The target is a HicB-like antitoxin domain-containing protein from an unclassified Candidatus Bathyarchaeota, possibly a single domain of it. The binder is a 115-residue nanobody.

Target sequence: MGGVMVKVKGLKLTVVLREEEEGGYSAQCLELPGCISEGETREETLANIREAIEGYLEAFPEELDQLMRKKELVGDNCLRSYHPFLGVKSLRL

Starting design: QVQLVESGGGLVQAGGSLRLSCAASGFTSPPNIIYWYRQAPGKEREWVAAIVTAIDKKEYADSVKGRFTISRDNAKNTVYLQMNSLKPEDTAVYYCYVFLRRKYWGQGTQVTVSA

This is the structural model for those sequences.
């Protein structure tokens, strides 16, 4: 399944959902290496990845700062308005 | 059953060292991020260190930076916390923590640092 944009701490982040062979879903935040979650449903998994992202950024505040600086420096809507371009196709990159 | 088991706690004098272990079992896939927290009597649980195992990315609370080192055994689902130059304020129950489908906490291991 393709990417979904989630908003955390004023950032729009790209989450990739995957249906698991044994049932349920997993999610991965592309901007935060190693930030994953799992759930029984798509909705539960999205809620879990938000919480995982919050925990990640609390433990790694430098990542939050870097993402906020990139958002300001790029200053454009590419990441936030890329949802038509970055949807499922962001997985192919 | 998913299980996190801490070990290695004990009584040590200030300036001493301890090595804590967190053994993870029962997960369908290895946890990607493992956290250490601690809780002193009468205080809220506080974050100590984290490791993103796939990329060996580590971070520490300011209060332990330079004294504590988090690491992972490549062959095992085991994460370690090496605690050097221990101080009485490091006295706490230490917990490992994983969040995937749910919040998973270990039972905790007591660390007591005497003056």
């Amino acid at each position: 399944m393709g990417g979904v944009m989630v908003k955390v701490k004023g950032l729009k982040l790209t989450v990739v959902l995957r249906e698991e062979e044994e049932g349920g879903y997993s999610a991965q935040c592309l901007e935060l290496p190693g930030c994953i979650s799992e759930g029984e449903t798509r909705e539960e998994t999205l809620a879990n990845i938000r919480e995982a992202i919050e925990g990640y950024l609390e433990a790694f505040p430098e990542e939050l700062d870097q993402l906020m600086r990139k958002k300001e420096l790029v200053g454009d809507n590419c990441l936030r308005s890329y949802h038509p371009f970055l949807g499922v196709k962001s997985l192919r990159l | 059953q998913v299980q996190l088991v801490e070990s290695g706690g004990g009584l040590v004098q200030a300036g001493g060292s301890l090595r804590l272990s967190c053994a993870a079992s029962g997960f369908t896939s290895p946890p990607n991020i493992i956290y250490w927290y601690r809780q002193a009597p009468g205080k809220e649980r506080e974050w100590v260190a984290a490791i993103v195992t796939a990329i060996d990315k580590k971070e520490y609370a300011d209060s332990v930076k330079g004294r504590f080192t988090i690491s992972r055994d490549n062959a095992k689902n085991t994460v370690y916390l090496q605690m050097n130059s221990l101080k009485p304020e490091d006295t706490a129950v230490y917990y490992c923590y994983v969040f995937l489908r749910r919040k998973y906490w270990g039972q905790g291991t007591q660390v007591t640092v005497s003056a």

None of these binders has been made or tested, so structures and binding effects alike are predictions. Numbering is sequential along each chain and follows no antibody scheme.

In the starting design, CDR1 rests against target Gly34, Tyr56 and Ala59. In CDR2, Ala50 and Val52 cover target Phe60, while Lys57 forms a salt bridge with target Glu63. CDR3 lays Phe99 on a target helix at Asn48, Glu51 and Ala52, and its Arg101 and Lys103 pair with target Glu40 and Glu51, respectively. Each variant carries swaps in the binder and is compared with the baseline, the best design so far.

## Variant 1

Lys103 to Tyr in CDR3 is computed to be strongly unfavorable. The lysine's salt bridge to target Glu51 is beyond a neutral ring, and no reliable binding pose emerges. The lost charge is a likely cause, though bulk may contribute.

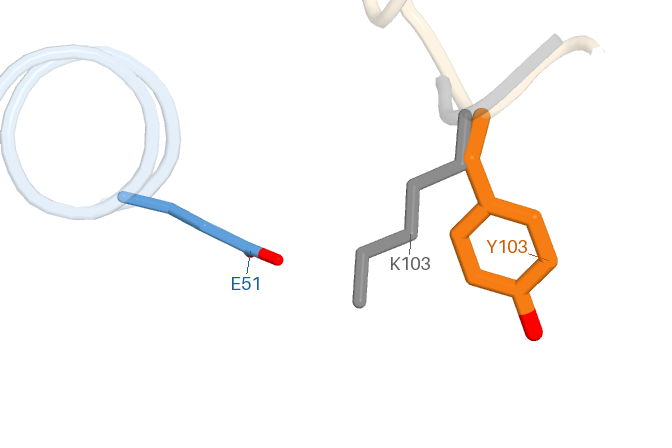
Lys103 to Tyr, with the old side chain gray, the new one orange and target Glu51 blue. Dashes in these pictures mark polar contacts in a single prediction; some don't hold up in repeat predictions, and the text doesn't count them.

## Variant 2

With Thr28 to Arg in CDR1, predicted affinity rises, and this becomes the baseline. Threonine has no lasting contact, whereas arginine just reaches Glu22 in a target loop. Attraction between opposite charges may explain the gain.

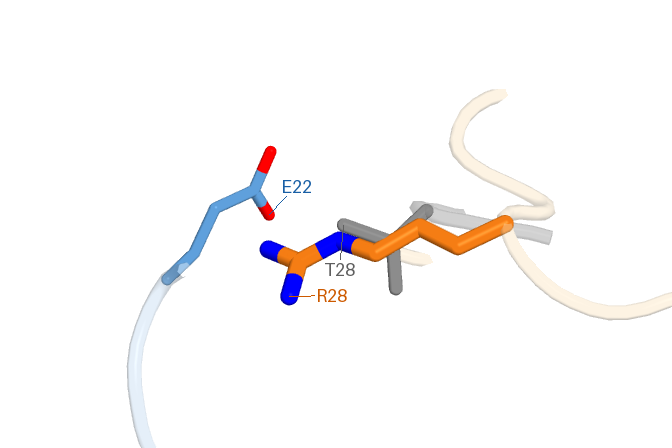
Thr28 to Arg beside target Glu22.

## Variant 3

Ala50 to Asp in CDR2, with Arg101 to Tyr and Lys103 to Phe in CDR3, is heavily disfavored by the calculation. The binder cannot be placed with confidence. The swaps put a charge where alanine meets target Phe60 and remove the partners of target Glu40 and Glu51, and any of these could be responsible.

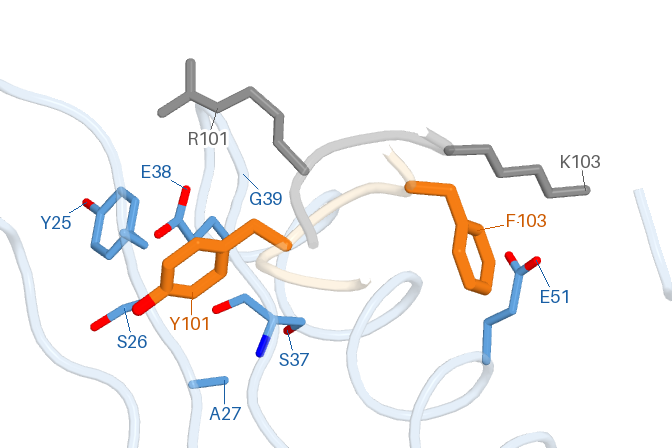
Arg101 to Tyr and Lys103 to Phe, with target residues including Glu38 and Glu51.

## Variant 4

Ile33 to Val in CDR1 is expected to enhance affinity and is carried forward. Isoleucine contacts target Gly34 and Tyr56, while valine, one carbon smaller, keeps only Tyr56. The contacts do not explain the gain.

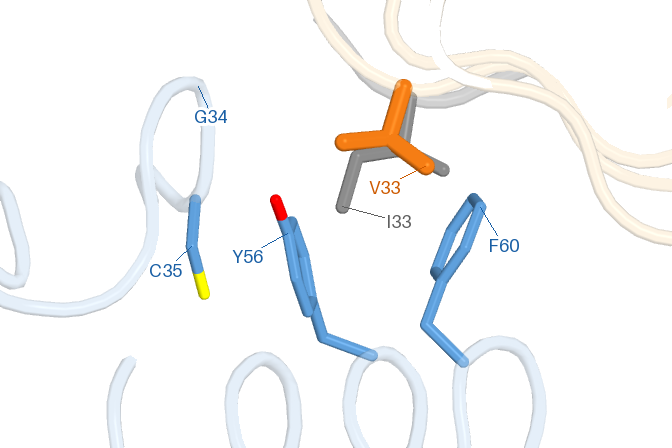
Ile33 to Val near target Gly34 and Tyr56.

## Variant 5

Arg101 to Tyr alone is predicted to be very harmful. Arginine lies along target Glu38 and Gly39, pairs with Glu40 and has a backbone hydrogen bond with Asn48. Tyrosine yields no dependable pose, suggesting that this acidic patch needs the long, positive side chain.

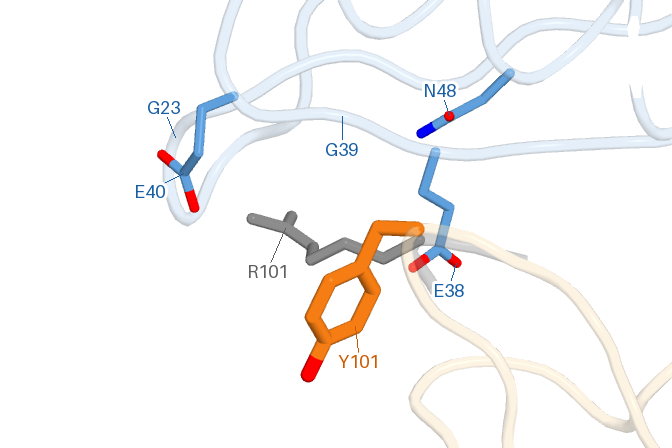
Arg101 to Tyr with target Glu38, Glu40 and Asn48.

## Variant 6

Predicted affinity falls with Ile51 to Val in CDR2. Both side chains only graze target Phe60, so the contacts offer no explanation.

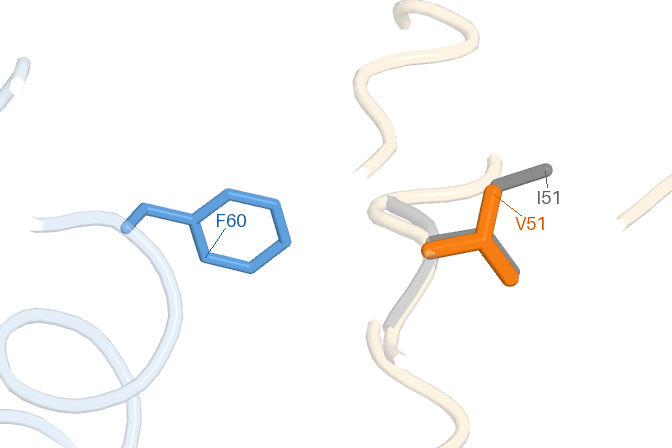
Ile51 to Val near target Phe60.

## Variant 7

Val52 to Leu in CDR2, together with Phe99 to Lys and Arg101 to Tyr, is computed to be highly unfavorable. The original residues meet target Tyr56 and Phe60, the helix around Glu51, and Glu40, respectively, and the variant has no convincing pose. Arg101 to Tyr is damaging enough alone that the other swaps cannot be judged.

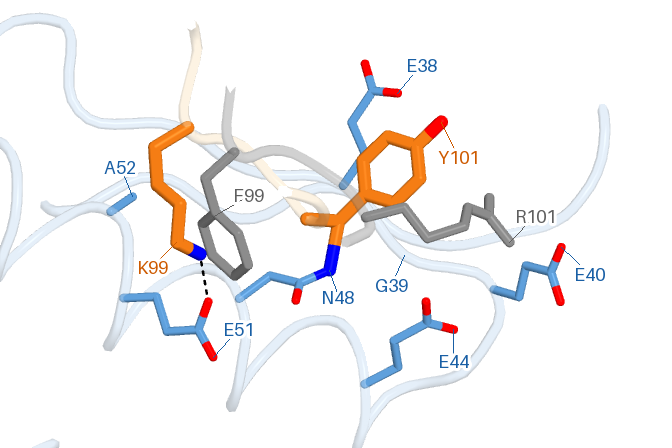
Arg101 to Tyr and Phe99 to Lys with target Glu40, Asn48 and Glu51.

## Variant 8

Phe99 to Tyr is expected to reduce affinity sharply. The ring still covers target Asn48, Glu51 and Ala52 and adds a hydrogen bond to Asn48, while binder Asn32 gains contact with target Ile36. These contacts do not account for the loss, though accommodating a polar hydroxyl here may be costly.

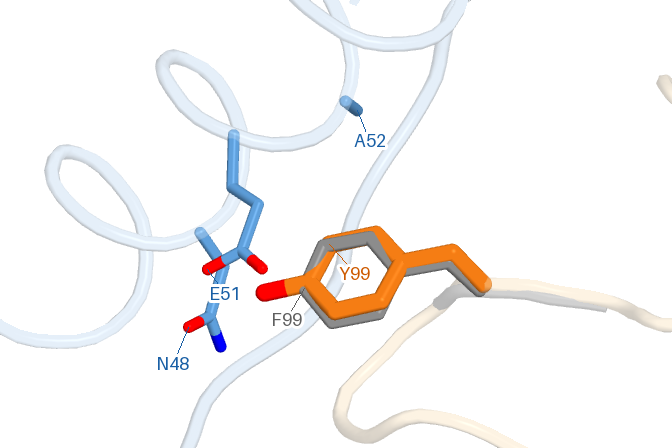
Phe99 to Tyr against target Asn48, Glu51 and Ala52.

## Variant 9

Lys103 to Asn is disfavored by the calculation. The salt bridge to target Glu51 dwindles to a marginal contact. Asparagine and tyrosine differ in size but are both neutral, which points to charge as the useful feature here.

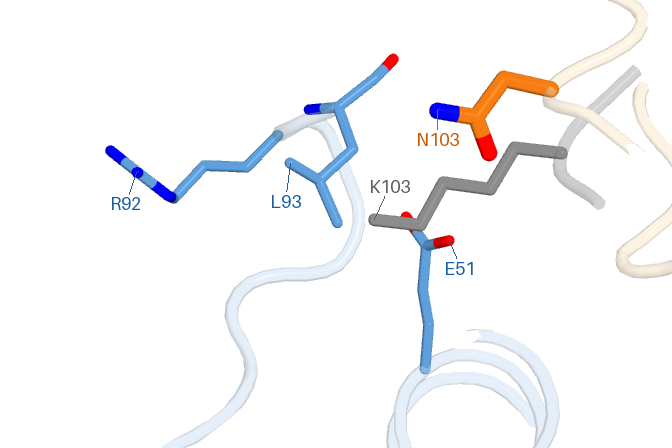
Lys103 to Asn with target Glu51, Arg92 and Leu93.

## Variant 10

With Phe99 to Ala, predicted affinity falls steeply. No trustworthy pose remains, probably because a methyl group cannot replace the ring's broad contact with the target helix.

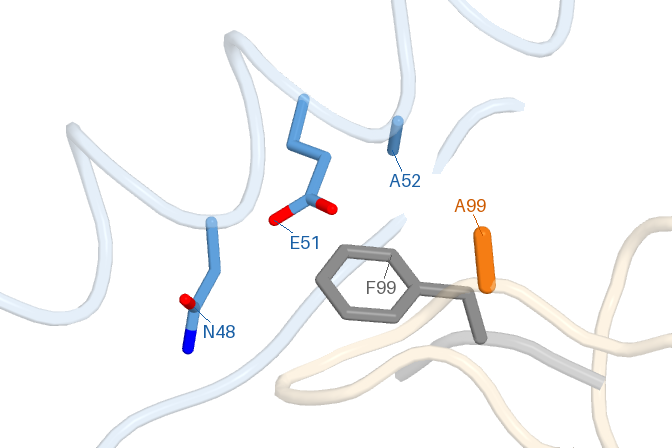
Phe99 to Ala beside target Asn48, Glu51 and Ala52.

## Variant 11

Phe99 to Arg is predicted to be severely harmful. Arginine keeps contact with target Glu51 and Ala52 but leaves Asn48. It forms a salt bridge with Glu51 as binder Lys103 loses its own, so the swap appears to give up ring packing for no additional charge pair.

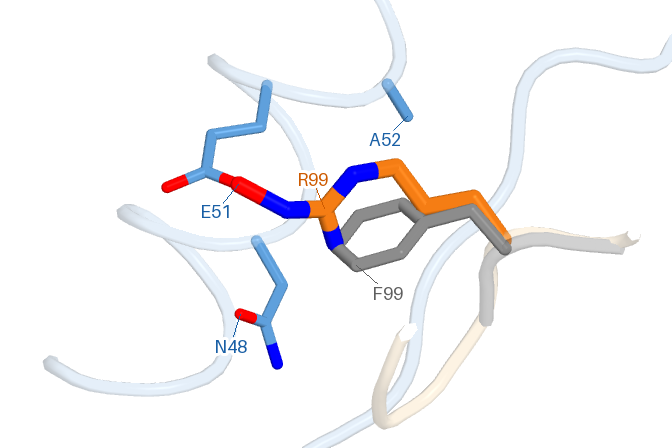
Phe99 to Arg with target Asn48, Glu51 and Ala52.

## Variant 12

Ser29 to His and Asn32 to Gln in CDR1, plus Ala54 to Val in CDR2, are together computed to be favorable, and all enter the baseline. The longer Gln32 keeps target Gly34 and adds Ile36. From positions that had no stable contact, His29 brushes target Glu20 and Glu38, and Val54 brushes target Gly34. Binder Arg28 also gains a hydrogen bond to the target's Gly23 backbone. Wider coverage may be the benefit, but no single swap can be credited.

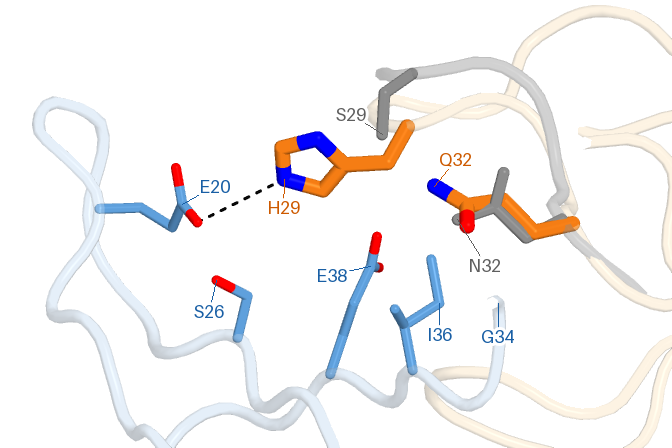
Asn32 to Gln and Ser29 to His with target Glu20, Gly34, Ile36 and Glu38.

## Variant 13

Phe99 to Trp is expected to reduce affinity. The larger ring keeps the helix contacts and hydrogen-bonds to the backbone of target Asn48. However, binder Arg101 loses its hydrogen bond to that residue and binder Lys103 its salt bridge, which may outweigh the new bond.

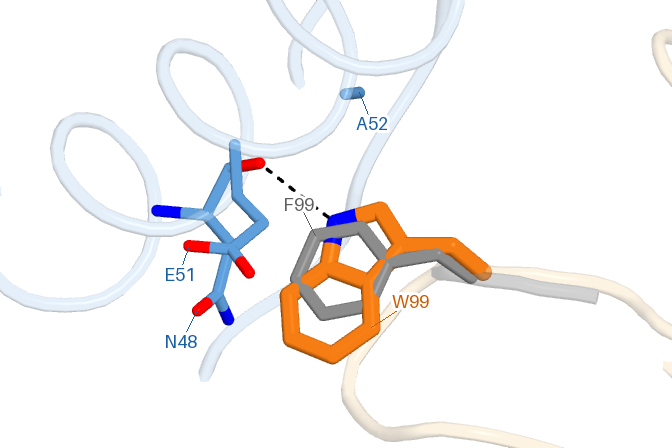
Phe99 to Trp against target Asn48, Glu51 and Ala52.

## Variant 14

Ile34 to Val, Asp56 to Gly and Arg102 to Glu, one in each CDR, are jointly predicted to be harmful. None of these positions holds a target contact before or after, so the cause is unclear. Altered loop shape or a charge reversal near an acidic surface could play a part.

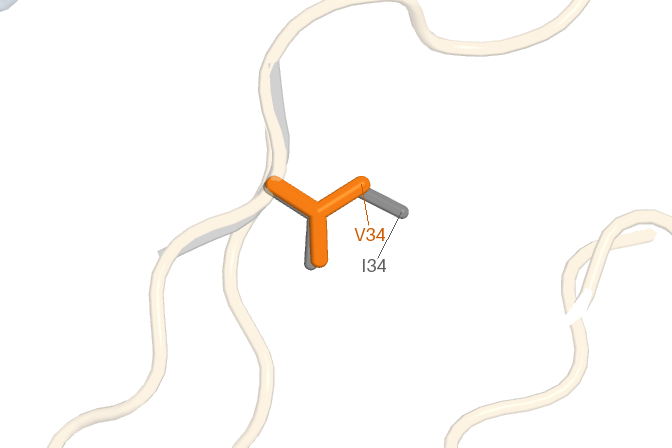
Ile34 to Val, with no target residue close enough to draw.

## Variant 15

Predicted affinity falls greatly when Ala50 to Val, Phe99 to Tyr and Leu100 to Ile are combined. Val50 adds target Ala59 to its Phe60 contact, Tyr99 hydrogen-bonds to target Asn48, and Ile100 in CDR3 extends along the target strand from Ile36 to Ser37 and Glu38. Meanwhile, binder Tyr35 and Trp47 lose target Ala59, and Tyr35 shifts its hydrogen bond from the backbone of target Tyr56 to Gly55. That rearrangement may hurt, but Phe99 to Tyr alone could explain the result.

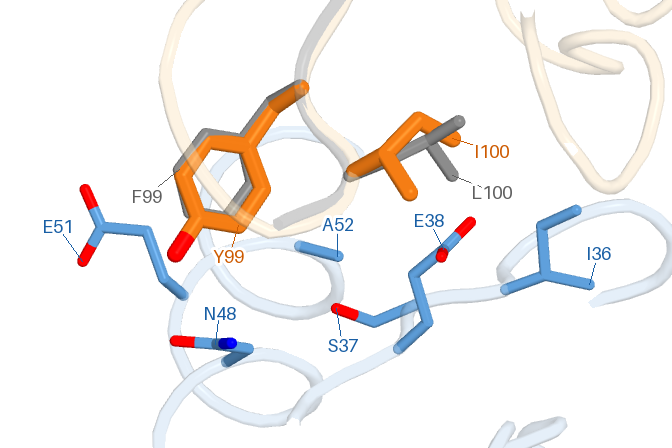
Phe99 to Tyr and Leu100 to Ile with target Ile36, Ser37, Asn48 and Glu51.

## Variant 16

The CDR2 swaps Ile51 to Arg, Val52 to Leu and Ile55 to Val are strongly disfavored by the calculation. In the baseline, Ile51 skims target Phe60, Val52 sits on target Tyr56 and Phe60, and Ile55 meets target Pro33. The variant's placement is uncertain. New charge or altered shape may disturb this hydrophobic fit, but the effects cannot be separated.

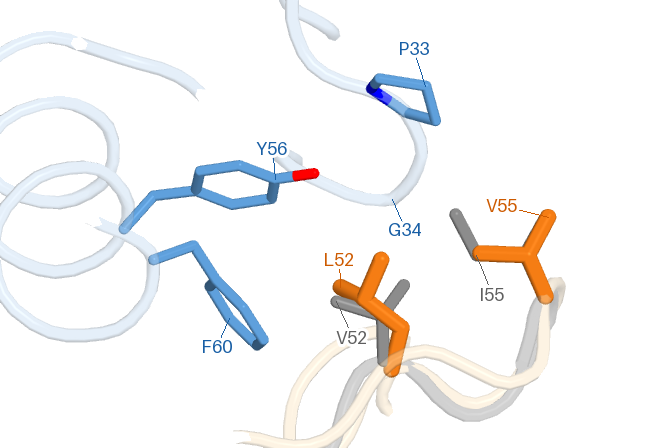
Val52 to Leu and Ile55 to Val with target Pro33, Tyr56 and Phe60.

## Variant 17

Pro30 to Met in CDR1 is predicted to be harmless but of no clear benefit, so the baseline keeps proline. Either residue lightly contacts target Ile36. Binder His29 gains a hydrogen bond to target Glu38, with no evident net advantage.

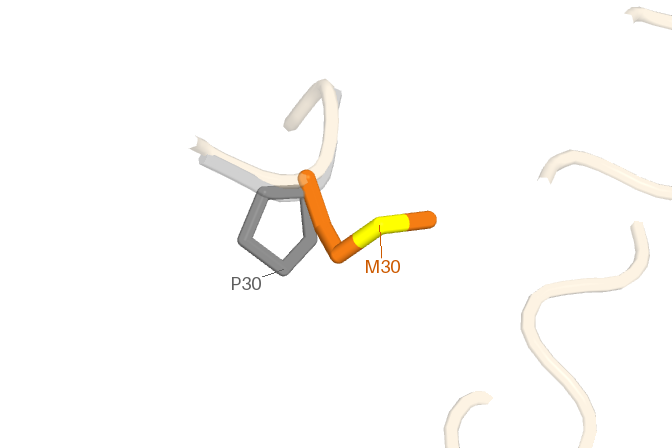
Pro30 to Met, with no target residue near enough to draw.

## Variant 18

Lys57 to Trp in CDR2 is computed to be very unfavorable. Lysine both lies against target Phe60 and pairs with Glu63, whereas tryptophan merely rests on Glu63. Binder Glu59 also comes close to the like-charged target Glu62. Losing a positive charge among these acids probably contributes.

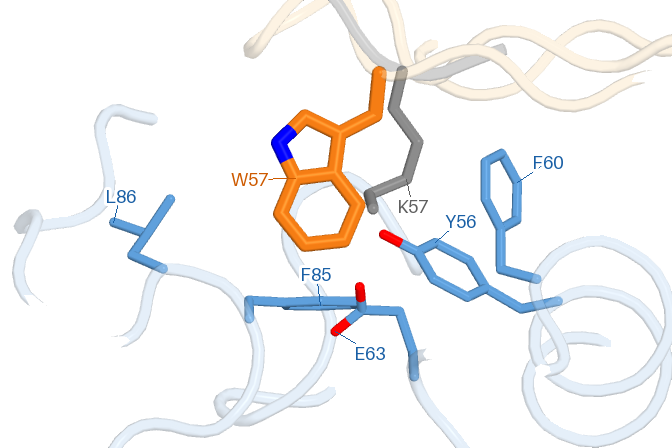
Lys57 to Trp with target Tyr56, Phe60 and Glu63.

## The final design

The best design is variant 12, with predicted binding far better than the start and a confidently modelled interface. It carries Thr28 to Arg, Ser29 to His, Asn32 to Gln, Ile33 to Val and Ala54 to Val.

Final sequence: QVQLVESGGGLVQAGGSLRLSCAASGFRHPPQVIYWYRQAPGKEREWVAAIVTVIDKKEYADSVKGRFTISRDNAKNTVYLQMNSLKPEDTAVYYCYVFLRRKYWGQGTQVTVSA

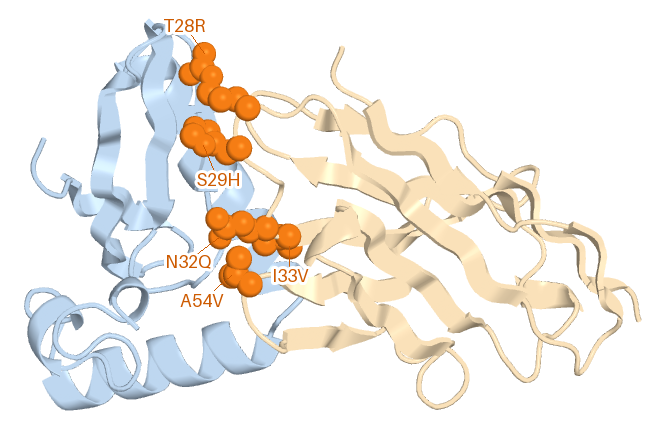
The final complex, with the target pale blue, the binder pale orange and side chains that differ from the start as orange spheres.

## What this target wants

The predictions favor long, positive side chains opposite the target's glutamates: binder Lys57 at Glu63, Arg101 at Glu40 and Lys103 at Glu51. At binder position 99 they favor phenylalanine against the helix, over tyrosine, tryptophan, alanine or arginine.

Around target Tyr56, Ala59 and Phe60, the favored binder presents compact hydrophobic residues, Val33, Ala50 and Val52, alongside aromatic Tyr35 and framework Trp47, and it retains Ile51. The modelled gains come from trimming position 33 and from the interface rim, through Arg28 and the combination of His29, Gln32 and Val54.

The predictions argue against neutralizing the salt-bridging residues or trading Phe99 for an extra polar contact, since a new hydrogen bond or salt bridge there does not make up for replacing the plain ring.